Shaping an antibody against a DUF4258 domain-containing protein

The target is a DUF4258 domain-containing protein, a small protein named for a domain of unknown function. The site is a mostly helical surface with a short stretch of loop, where charged side chains sit beside hydrophobic ones.

Target sequence: MNNPHRLTKADLDTVRISRHAREVMARRAIAEVDVARTLVNGSSHPHKGLRRYILGDLCVVFAPDDRVVVTVLLFTEERWTDEDARRR

The starting binder, an antibody Fv: VH: QVQLVQSGAEVKKPGASVKVSCKASGYTFTSHDMHWVRQAPGQGLEWMGYIGPGDGETSYHQNFKDRVTMTRDTSISTAYMELSRLRSDDTAVYYCARSLTHSPLKSPLGIWGQGTTVTVSS VL: DIVMSQSPSSLSASVGDRVTITCKSSQSLYSSFTNTYLLAWYQQKPGKSPKLLIYWASKRASGVPDRFSGSGSGTDFTLTISSLQPEDFATYYCQQARKDYTFGQGTKLEIK

Structure prediction before any mutation:
Amino acid sequence: MNNPHRLTKADLDTVRISRHAREVMARRAIAEVDVARTLVNGSSHPHKGLRRYILGDLCVVFAPDDRVVVTVLLFTEERWTDEDARRR
Amino acid sequence: QVQLVQSGAEVKKPGASVKVSCKASGYTFTSHDMHWVRQAPGQGLEWMGYIGPGDGETSYHQNFKDRVTMTRDTSISTAYMELSRLRSDDTAVYYCARSLTHSPLKSPLGIWGQGTTVTVSS
Amino acid sequence: DIVMSQSPSSLSASVGDRVTITCKSSQSLYSSFTNTYLLAWYQQKPGKSPKLLIYWASKRASGVPDRFSGSGSGTDFTLTISSLQPEDFATYYCQQARKDYTFGQGTKLEIK
Repeated sequence: MNNPHRLTKADLDTVRISRHAREVMARRAIAEVDVARTLVNGSSHPHKGLRRYILGDLCVVFAPDDRVVVTVLLFTEERWTDEDARRR
Repeated sequence: QVQLVQSGAEVKKPGASVKVSCKASGYTFTSHDMHWVRQAPGQGLEWMGYIGPGDGETSYHQNFKDRVTMTRDTSISTAYMELSRLRSDDTAVYYCARSLTHSPLKSPLGIWGQGTTVTVSS
Repeated sequence: DIVMSQSPSSLSASVGDRVTITCKSSQSLYSSFTNTYLLAWYQQKPGKSPKLLIYWASKRASGVPDRFSGSGSGTDFTLTISSLQPEDFATYYCQQARKDYTFGQGTKLEIK
């Protein structure tokens, strides 16, 4: 029985990634394929009128009514950027 | 180097089935969708469907969904297309083709196998 | 289903000519996820597998000479070869990937 909140490949064609989400993706080196994998294969959880899709360390925040990726979150145990790590 | 090598030519009678193989090398087999496309003699290209080799998920064109089965064996990096209840108008060259970008992004067909000729005659 | 129509069905041209092939879809090929048009162009020579030339309407695939260019948006797309070479005589196909990955019927380009 399919997850009723899972997006298919066809569904992605009408999903928009917001300007804010694209800016976060660029800063964190998150590719469109990573967002796609999370929406299609990740677990989904309701959150204050939005849905959070989670796969590994990536959380994609999706507004189902507008079909928009509002933002992305990268859950890591470290608070460093890759740049901070290289300074060491 | 990315390569797709298909099984050899087949001659079948009407009503039979054919199973064409496509062995992939030079990349991570589970990272890209594998498509099947056929071309009847003197005709254009006809998309049949794809399989996501990581999860085995398939999508078939309406014209084939009752007769086609796409499978894979990840241990030998090989995709398969089986077409059942063959008719003479199934005579064609059958191609496997890999998506250009990683699954699940939709993308064009960047790498093609050499083709497998299937002839259906009584 | 999205219907893809190419024109012309065939044409004759000489080495050095500029050639334009058009492709029209019955529905928009826009994808909001990638912010691109899911339209590709392929070249096929007799007895050979197709070769990807152009994807996302206008991006050249790796190794494709810059005399090949793609343009268009929405439902109307064009492949242009700016100066034909002897190796460019082939059949060309457009393909949409918005729904069901359907191909146009092809355009055969012959030497005059």

Every structure and outcome here is computed, and none has been measured. Heavy and light chain residues carry the prefixes H: and L:, numbered sequentially along each chain, while target residues have no prefix.

At the start, CDR-H1 and CDR-H2 meet Lys9, CDR-H3 lies along the helix from Glu32 to Val40, and CDR-L1 follows the loop around Val15. Basic side chains from CDR-H3 and CDR-L3 reach Asp13. Each mutant is made from, and compared with, the best design so far, called the incumbent.

What happens on changing H:Glu57 to Asp and H:Pro104 to Asp?

Prediction: A large loss. H:Glu57 forms a salt bridge with Arg6, and H:Pro104 rests against Ala36, Arg37 and Val40. The mutant cannot be placed reliably. A carboxylate may suit that partly nonpolar patch poorly, but either replacement could be responsible.

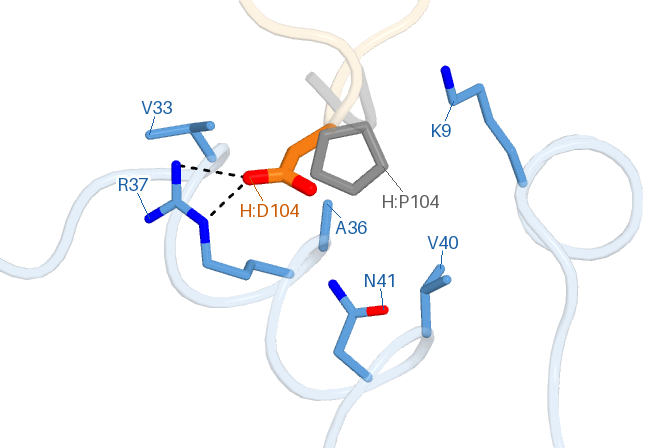
H:Pro104 to Asp beside Ala36, Arg37 and Val40, with the old side chain gray, the new one orange and target residues blue. Throughout, dashed lines are the polar contacts of just the one model drawn; the text counts only contacts that most of the models share.

How does L:Arg98 to Asn fare?

Prediction: It ranks worse. The CDR-L3 arginine lies against Asp13 and pairs with its charge, whereas the shorter, neutral asparagine hardly reaches it. A backbone hydrogen bond between L:Ser32 and Asp13 also disappears, suggesting that the arginine helps seat CDR-L1.

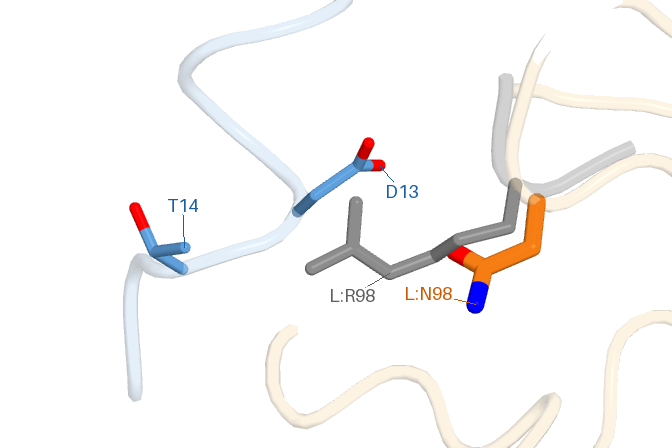
L:Arg98 to Asn near Asp13 and Thr14.

What about H:His102 to Asn with L:Ser32 to Asn?

Prediction: The pair scores far below the incumbent. H:His102 only grazes Val33 and Arg37, but L:Ser32 hydrogen bonds to the backbone of Asp13 and Val15 and touches Arg16. Asparagine might fit that close space badly, though the mutant gives no dependable structure and the two effects cannot be separated.

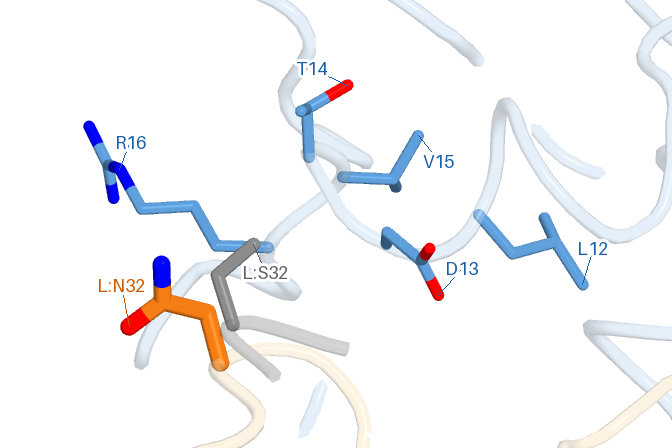
L:Ser32 to Asn beside Asp13, Val15 and Arg16.

What does L:Phe33 to Pro do?

Prediction: The effect is strongly negative. The phenylalanine nestles among Leu12, Val15, Ile17, Glu32, Val35 and Ala36, while its backbone hydrogen bonds with Val15 and Arg22. Proline lacks both the aromatic ring and a backbone NH, which plausibly explains why no convincing complex emerges.

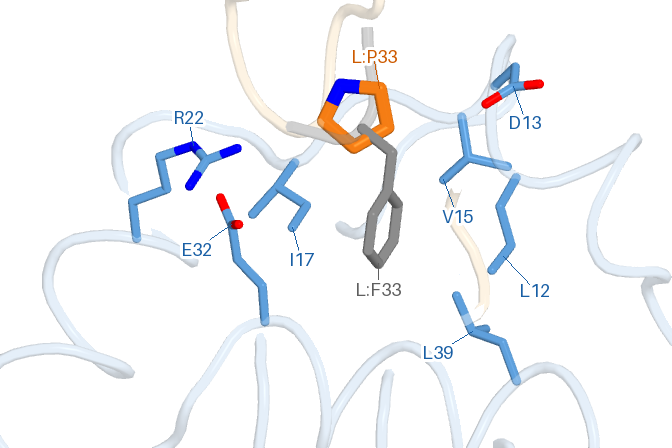
L:Phe33 to Pro, laid onto the earlier design's pose, near Val15, Ile17 and Arg22.

What if H:Pro104 to Asp is paired with L:Ser31 to Trp?

Prediction: This mutant ranks far worse. It puts a charge where proline meets Ala36, Arg37 and Val40, and a bulky ring where serine just brushes Asp13. Its position on the target is uncertain. H:Asp104 now appears in two large losses, which makes it suspect without isolating it.

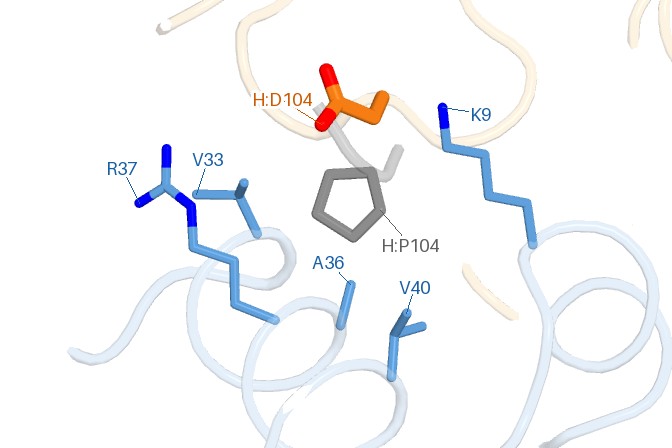
H:Pro104 to Asp, laid onto the earlier design's pose, beside Ala36, Arg37 and Val40.

How does L:Ser32 to Pro compare?

Prediction: A gain, and this mutant becomes the incumbent. Serine's hydrogen bonds give way to a ring lying along Asp13, Thr14, Val15 and Arg16, and L:Arg98 adds a hydrogen bond to the Asp13 backbone. Some contacts go, including the H:Ser103 hydrogen bond to Arg37 and the touch of L:Phe33 on Leu12. Proline may compensate by fitting closely and stiffening CDR-L1.

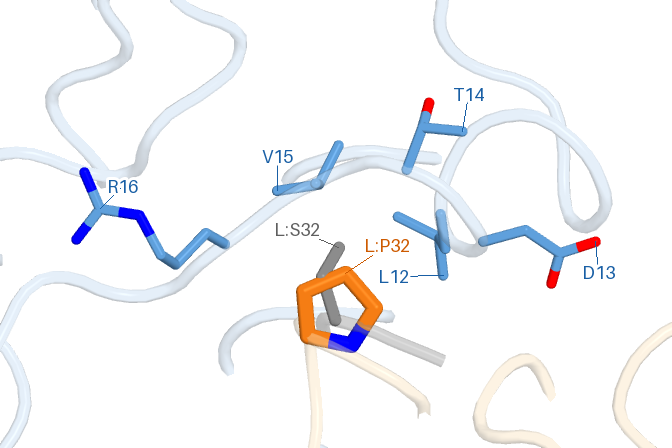
L:Ser32 to Pro alongside Asp13, Thr14, Val15 and Arg16.

What follows from H:Asp33 to Asn and L:Asn35 to Asp?

Prediction: The calculation strongly disfavors them. The first replacement neutralizes a salt bridge partner of Lys9, and the second adds an acid at a position only glancing Arg22. No trustworthy arrangement results. Losing the charge pair is a plausible cause, though it is not tested alone.

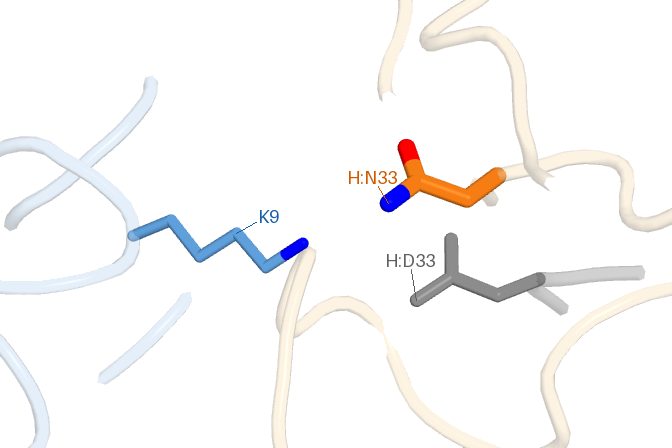
H:Asp33 to Asn next to Lys9.

And H:Leu105 to Phe together with L:Pro32 to Gln?

Prediction: They score far below the incumbent. H:Leu105 sits against Val33, and L:Pro32 lines the stretch from Asp13 to Arg16. Extra bulk at one position or extra flexibility at the other could matter, but the modelled complex is too uncertain to say.

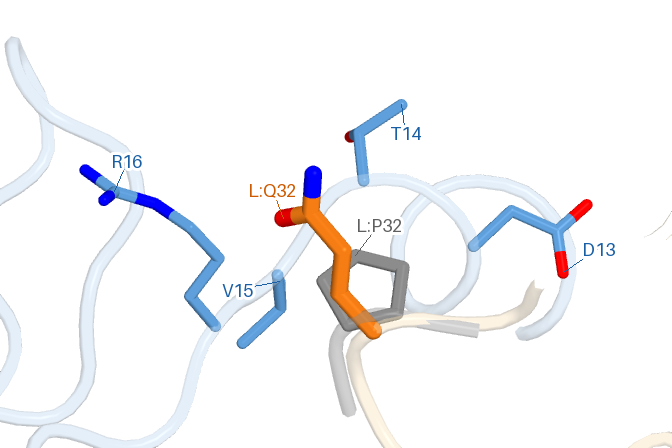
L:Pro32 to Gln beside Asp13, Thr14, Val15 and Arg16.

What is the effect of L:Ser31 to Tyr?

Prediction: Roughly neutral, so the incumbent stays. Serine has no consistent contact here, and tyrosine merely skims Leu12 and Asp13. Meanwhile L:Pro32 loses touch with Thr14 and Val15, and L:Arg98 no longer rests against Asp13, at no evident net cost.

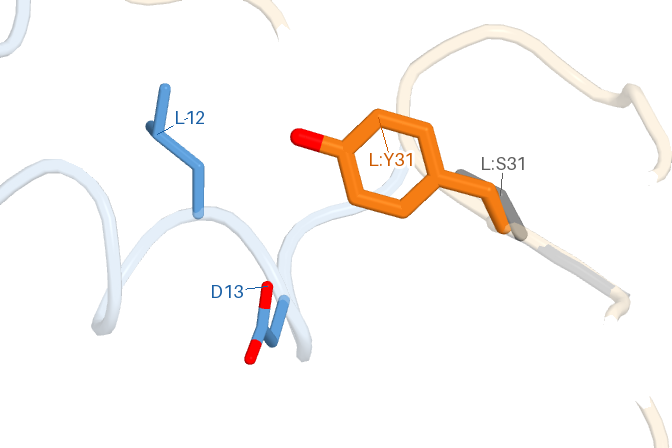
L:Ser31 to Tyr near Leu12 and Asp13, with the old binder laid onto the new pose.

Where does H:Leu105 to Tyr rank?

Prediction: Far worse than the incumbent. Leucine makes a nonpolar contact with Val33, while the tyrosine mutant finds no reliable placement. Together with the earlier phenylalanine pair, this suggests little room for an aromatic ring here.

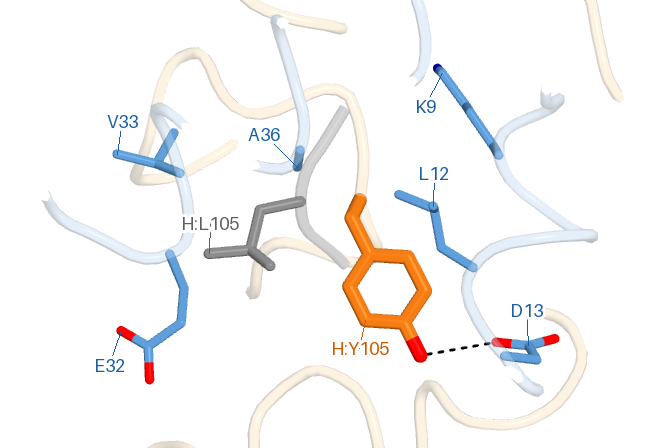
H:Leu105 to Tyr near Glu32, Val33 and Ala36.

What comes of H:Tyr50 to Asp with L:Thr34 to His?

Prediction: The effect is negative. H:Tyr50 leans on Lys9, which the short aspartate scarcely reaches despite its complementary charge. L:Thr34 contacts Glu32, whereas histidine only grazes Glu32 and Arg22, and L:Phe33 loses a contact with Leu39. Looser packing at either spot could explain the loss.

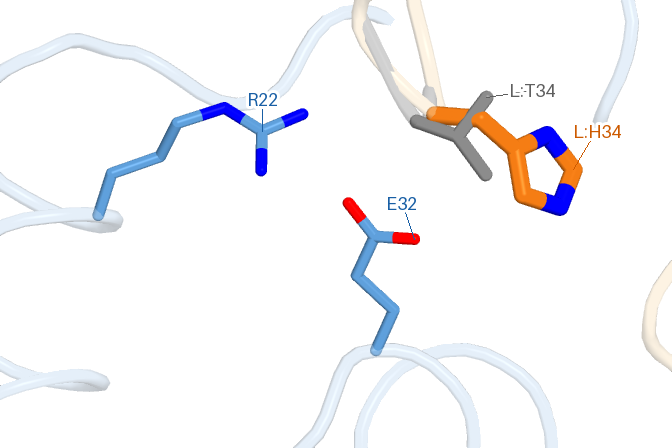
L:Thr34 to His beside Arg22 and Glu32.

How do H:Pro104 to Leu and L:Ser31 to Tyr fare together?

Prediction: They score above the incumbent, and both are carried forward. Leucine keeps proline's contacts with Ala36, Arg37 and Val40, though not the one with Lys9, and tyrosine again skims Leu12 and Asp13. H:His102 settles against Val33, while the H:Glu57 salt bridge and the L:Pro32 contacts with Thr14 and Val15 drop out. Since the tyrosine alone is neutral, the gain points to leucine, at least in this pairing. It may cover the helix's nonpolar face better.

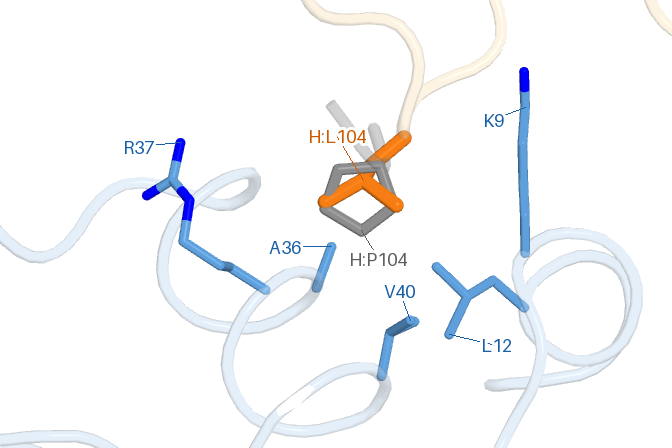
H:Pro104 to Leu beside Lys9, Ala36, Arg37 and Val40.

What about H:Gly52 to Asp with L:Thr34 to Gln?

Prediction: The pair is favored and becomes the incumbent. Where glycine has no lasting contact, H:Asp52 forms a salt bridge from CDR-H2 to Lys9. Glutamine lies against Glu32, as threonine does. L:Tyr31 gains a hydrogen bond to Asp13, and H:Leu105 meets Glu32 as L:Phe33 leaves it. The new charge pair is an appealing explanation, but neither replacement is tested alone.

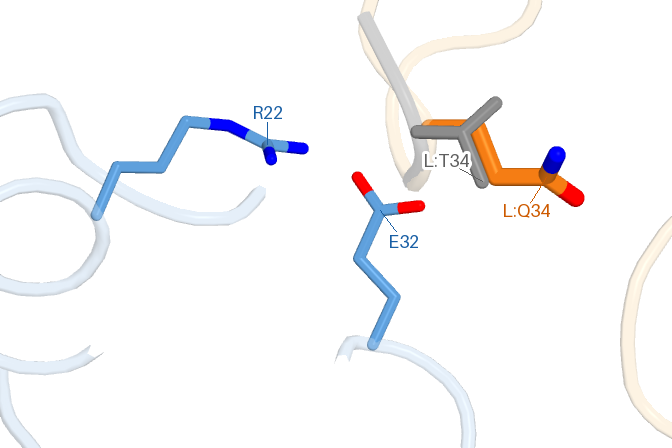
L:Thr34 to Gln near Arg22 and Glu32.

What happens with H:Lys106 to Asn and L:Pro32 to Asp?

Prediction: A large loss. H:Lys106 forms a salt bridge with Asp13, while asparagine only brushes Lys9. Aspartate keeps proline's contact with Arg16. Lys9 loses its bridge to H:Asp52 and a contact with H:Leu104, although L:Tyr31 and L:Phe33 now reach Leu12. Removing a positive charge and adding a negative one near Asp13 is probably a poor combination.

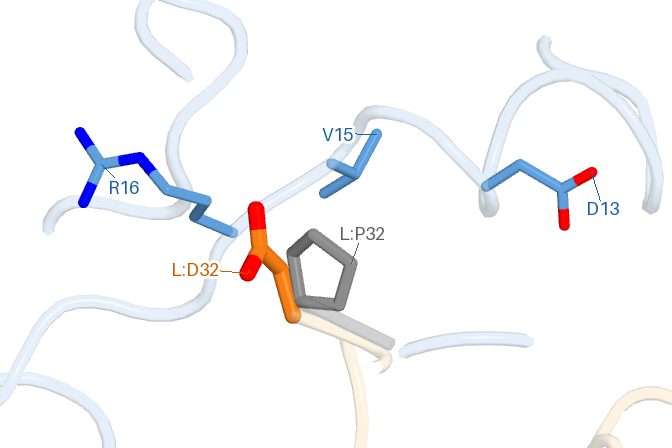
L:Pro32 to Asp beside Asp13, Val15 and Arg16.

How does L:Pro32 to Asn with L:Gln34 to Thr compare?

Prediction: It ranks far worse. Both positions keep their partners, Arg16 and Glu32 respectively. L:Tyr31 loses its hydrogen bond and packing with Asp13, but L:Arg98 regains its salt bridge there and L:Phe33 returns to Glu32. These exchanges do not readily explain so large a loss. Threonine is tolerated in earlier incumbents, so suspicion falls, without proof, on replacing the proline.

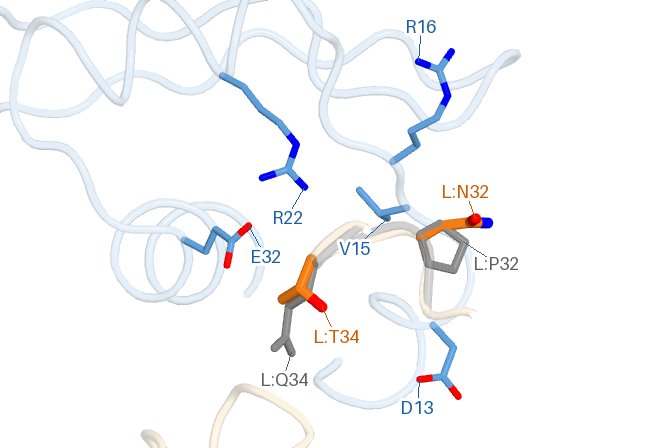
L:Pro32 to Asn and L:Gln34 to Thr, with Asp13, Arg16 and Glu32.

The best design overall carries H:Gly52 to Asp, H:Pro104 to Leu, L:Ser31 to Tyr, L:Ser32 to Pro and L:Thr34 to Gln. It ranks far better than the start, and its interface is predicted with confidence.

Final sequence: VH: QVQLVQSGAEVKKPGASVKVSCKASGYTFTSHDMHWVRQAPGQGLEWMGYIDPGDGETSYHQNFKDRVTMTRDTSISTAYMELSRLRSDDTAVYYCARSLTHSLLKSPLGIWGQGTTVTVSS VL: DIVMSQSPSSLSASVGDRVTITCKSSQSLYYPFQNTYLLAWYQQKPGKSPKLLIYWASKRASGVPDRFSGSGSGTDFTLTISSLQPEDFATYYCQQARKDYTFGQGTKLEIK

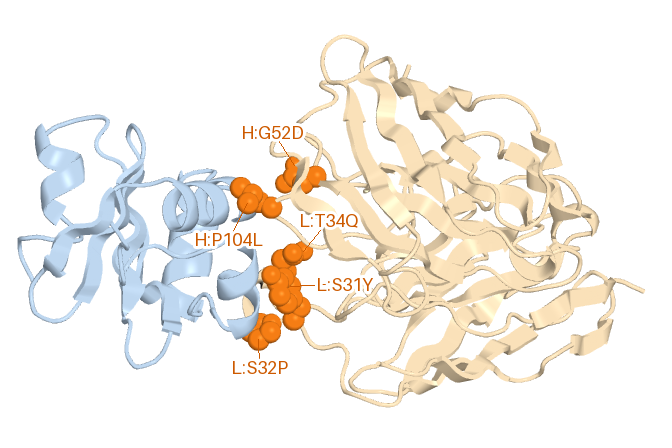
The whole final complex, with the target pale blue, the binder pale orange and side chains that differ from the start as orange spheres.

The predictions favor a hydrophobic anchor flanked by matched charges. L:Phe33 supplies the anchor, its ring among Val15, Ile17, Val35, Ala36 and Leu39 and its backbone hydrogen bonded to Val15 and Arg22. Beside it, a rigid L:Pro32 is preferred against Arg16, and L:Gln34 meets Glu32. Along the helix, aliphatic side chains fare best, with H:Leu104 at Ala36 and Arg37 and H:Leu105 at Glu32 and Val33. Lys9 takes the acids H:Asp33 and H:Asp52, while Asp13 takes the positive H:Lys106 and a hydrogen bond from L:Tyr31.

The clearest things to avoid are proline in place of L:Phe33, tyrosine in place of H:Leu105 and, at least in the starting design, asparagine in place of L:Arg98. Paired replacements also argue, less firmly, against an acid at H:104 or H:50, neutralizing H:Asp33 or H:Lys106, and Asn, Gln or Asp at L:32.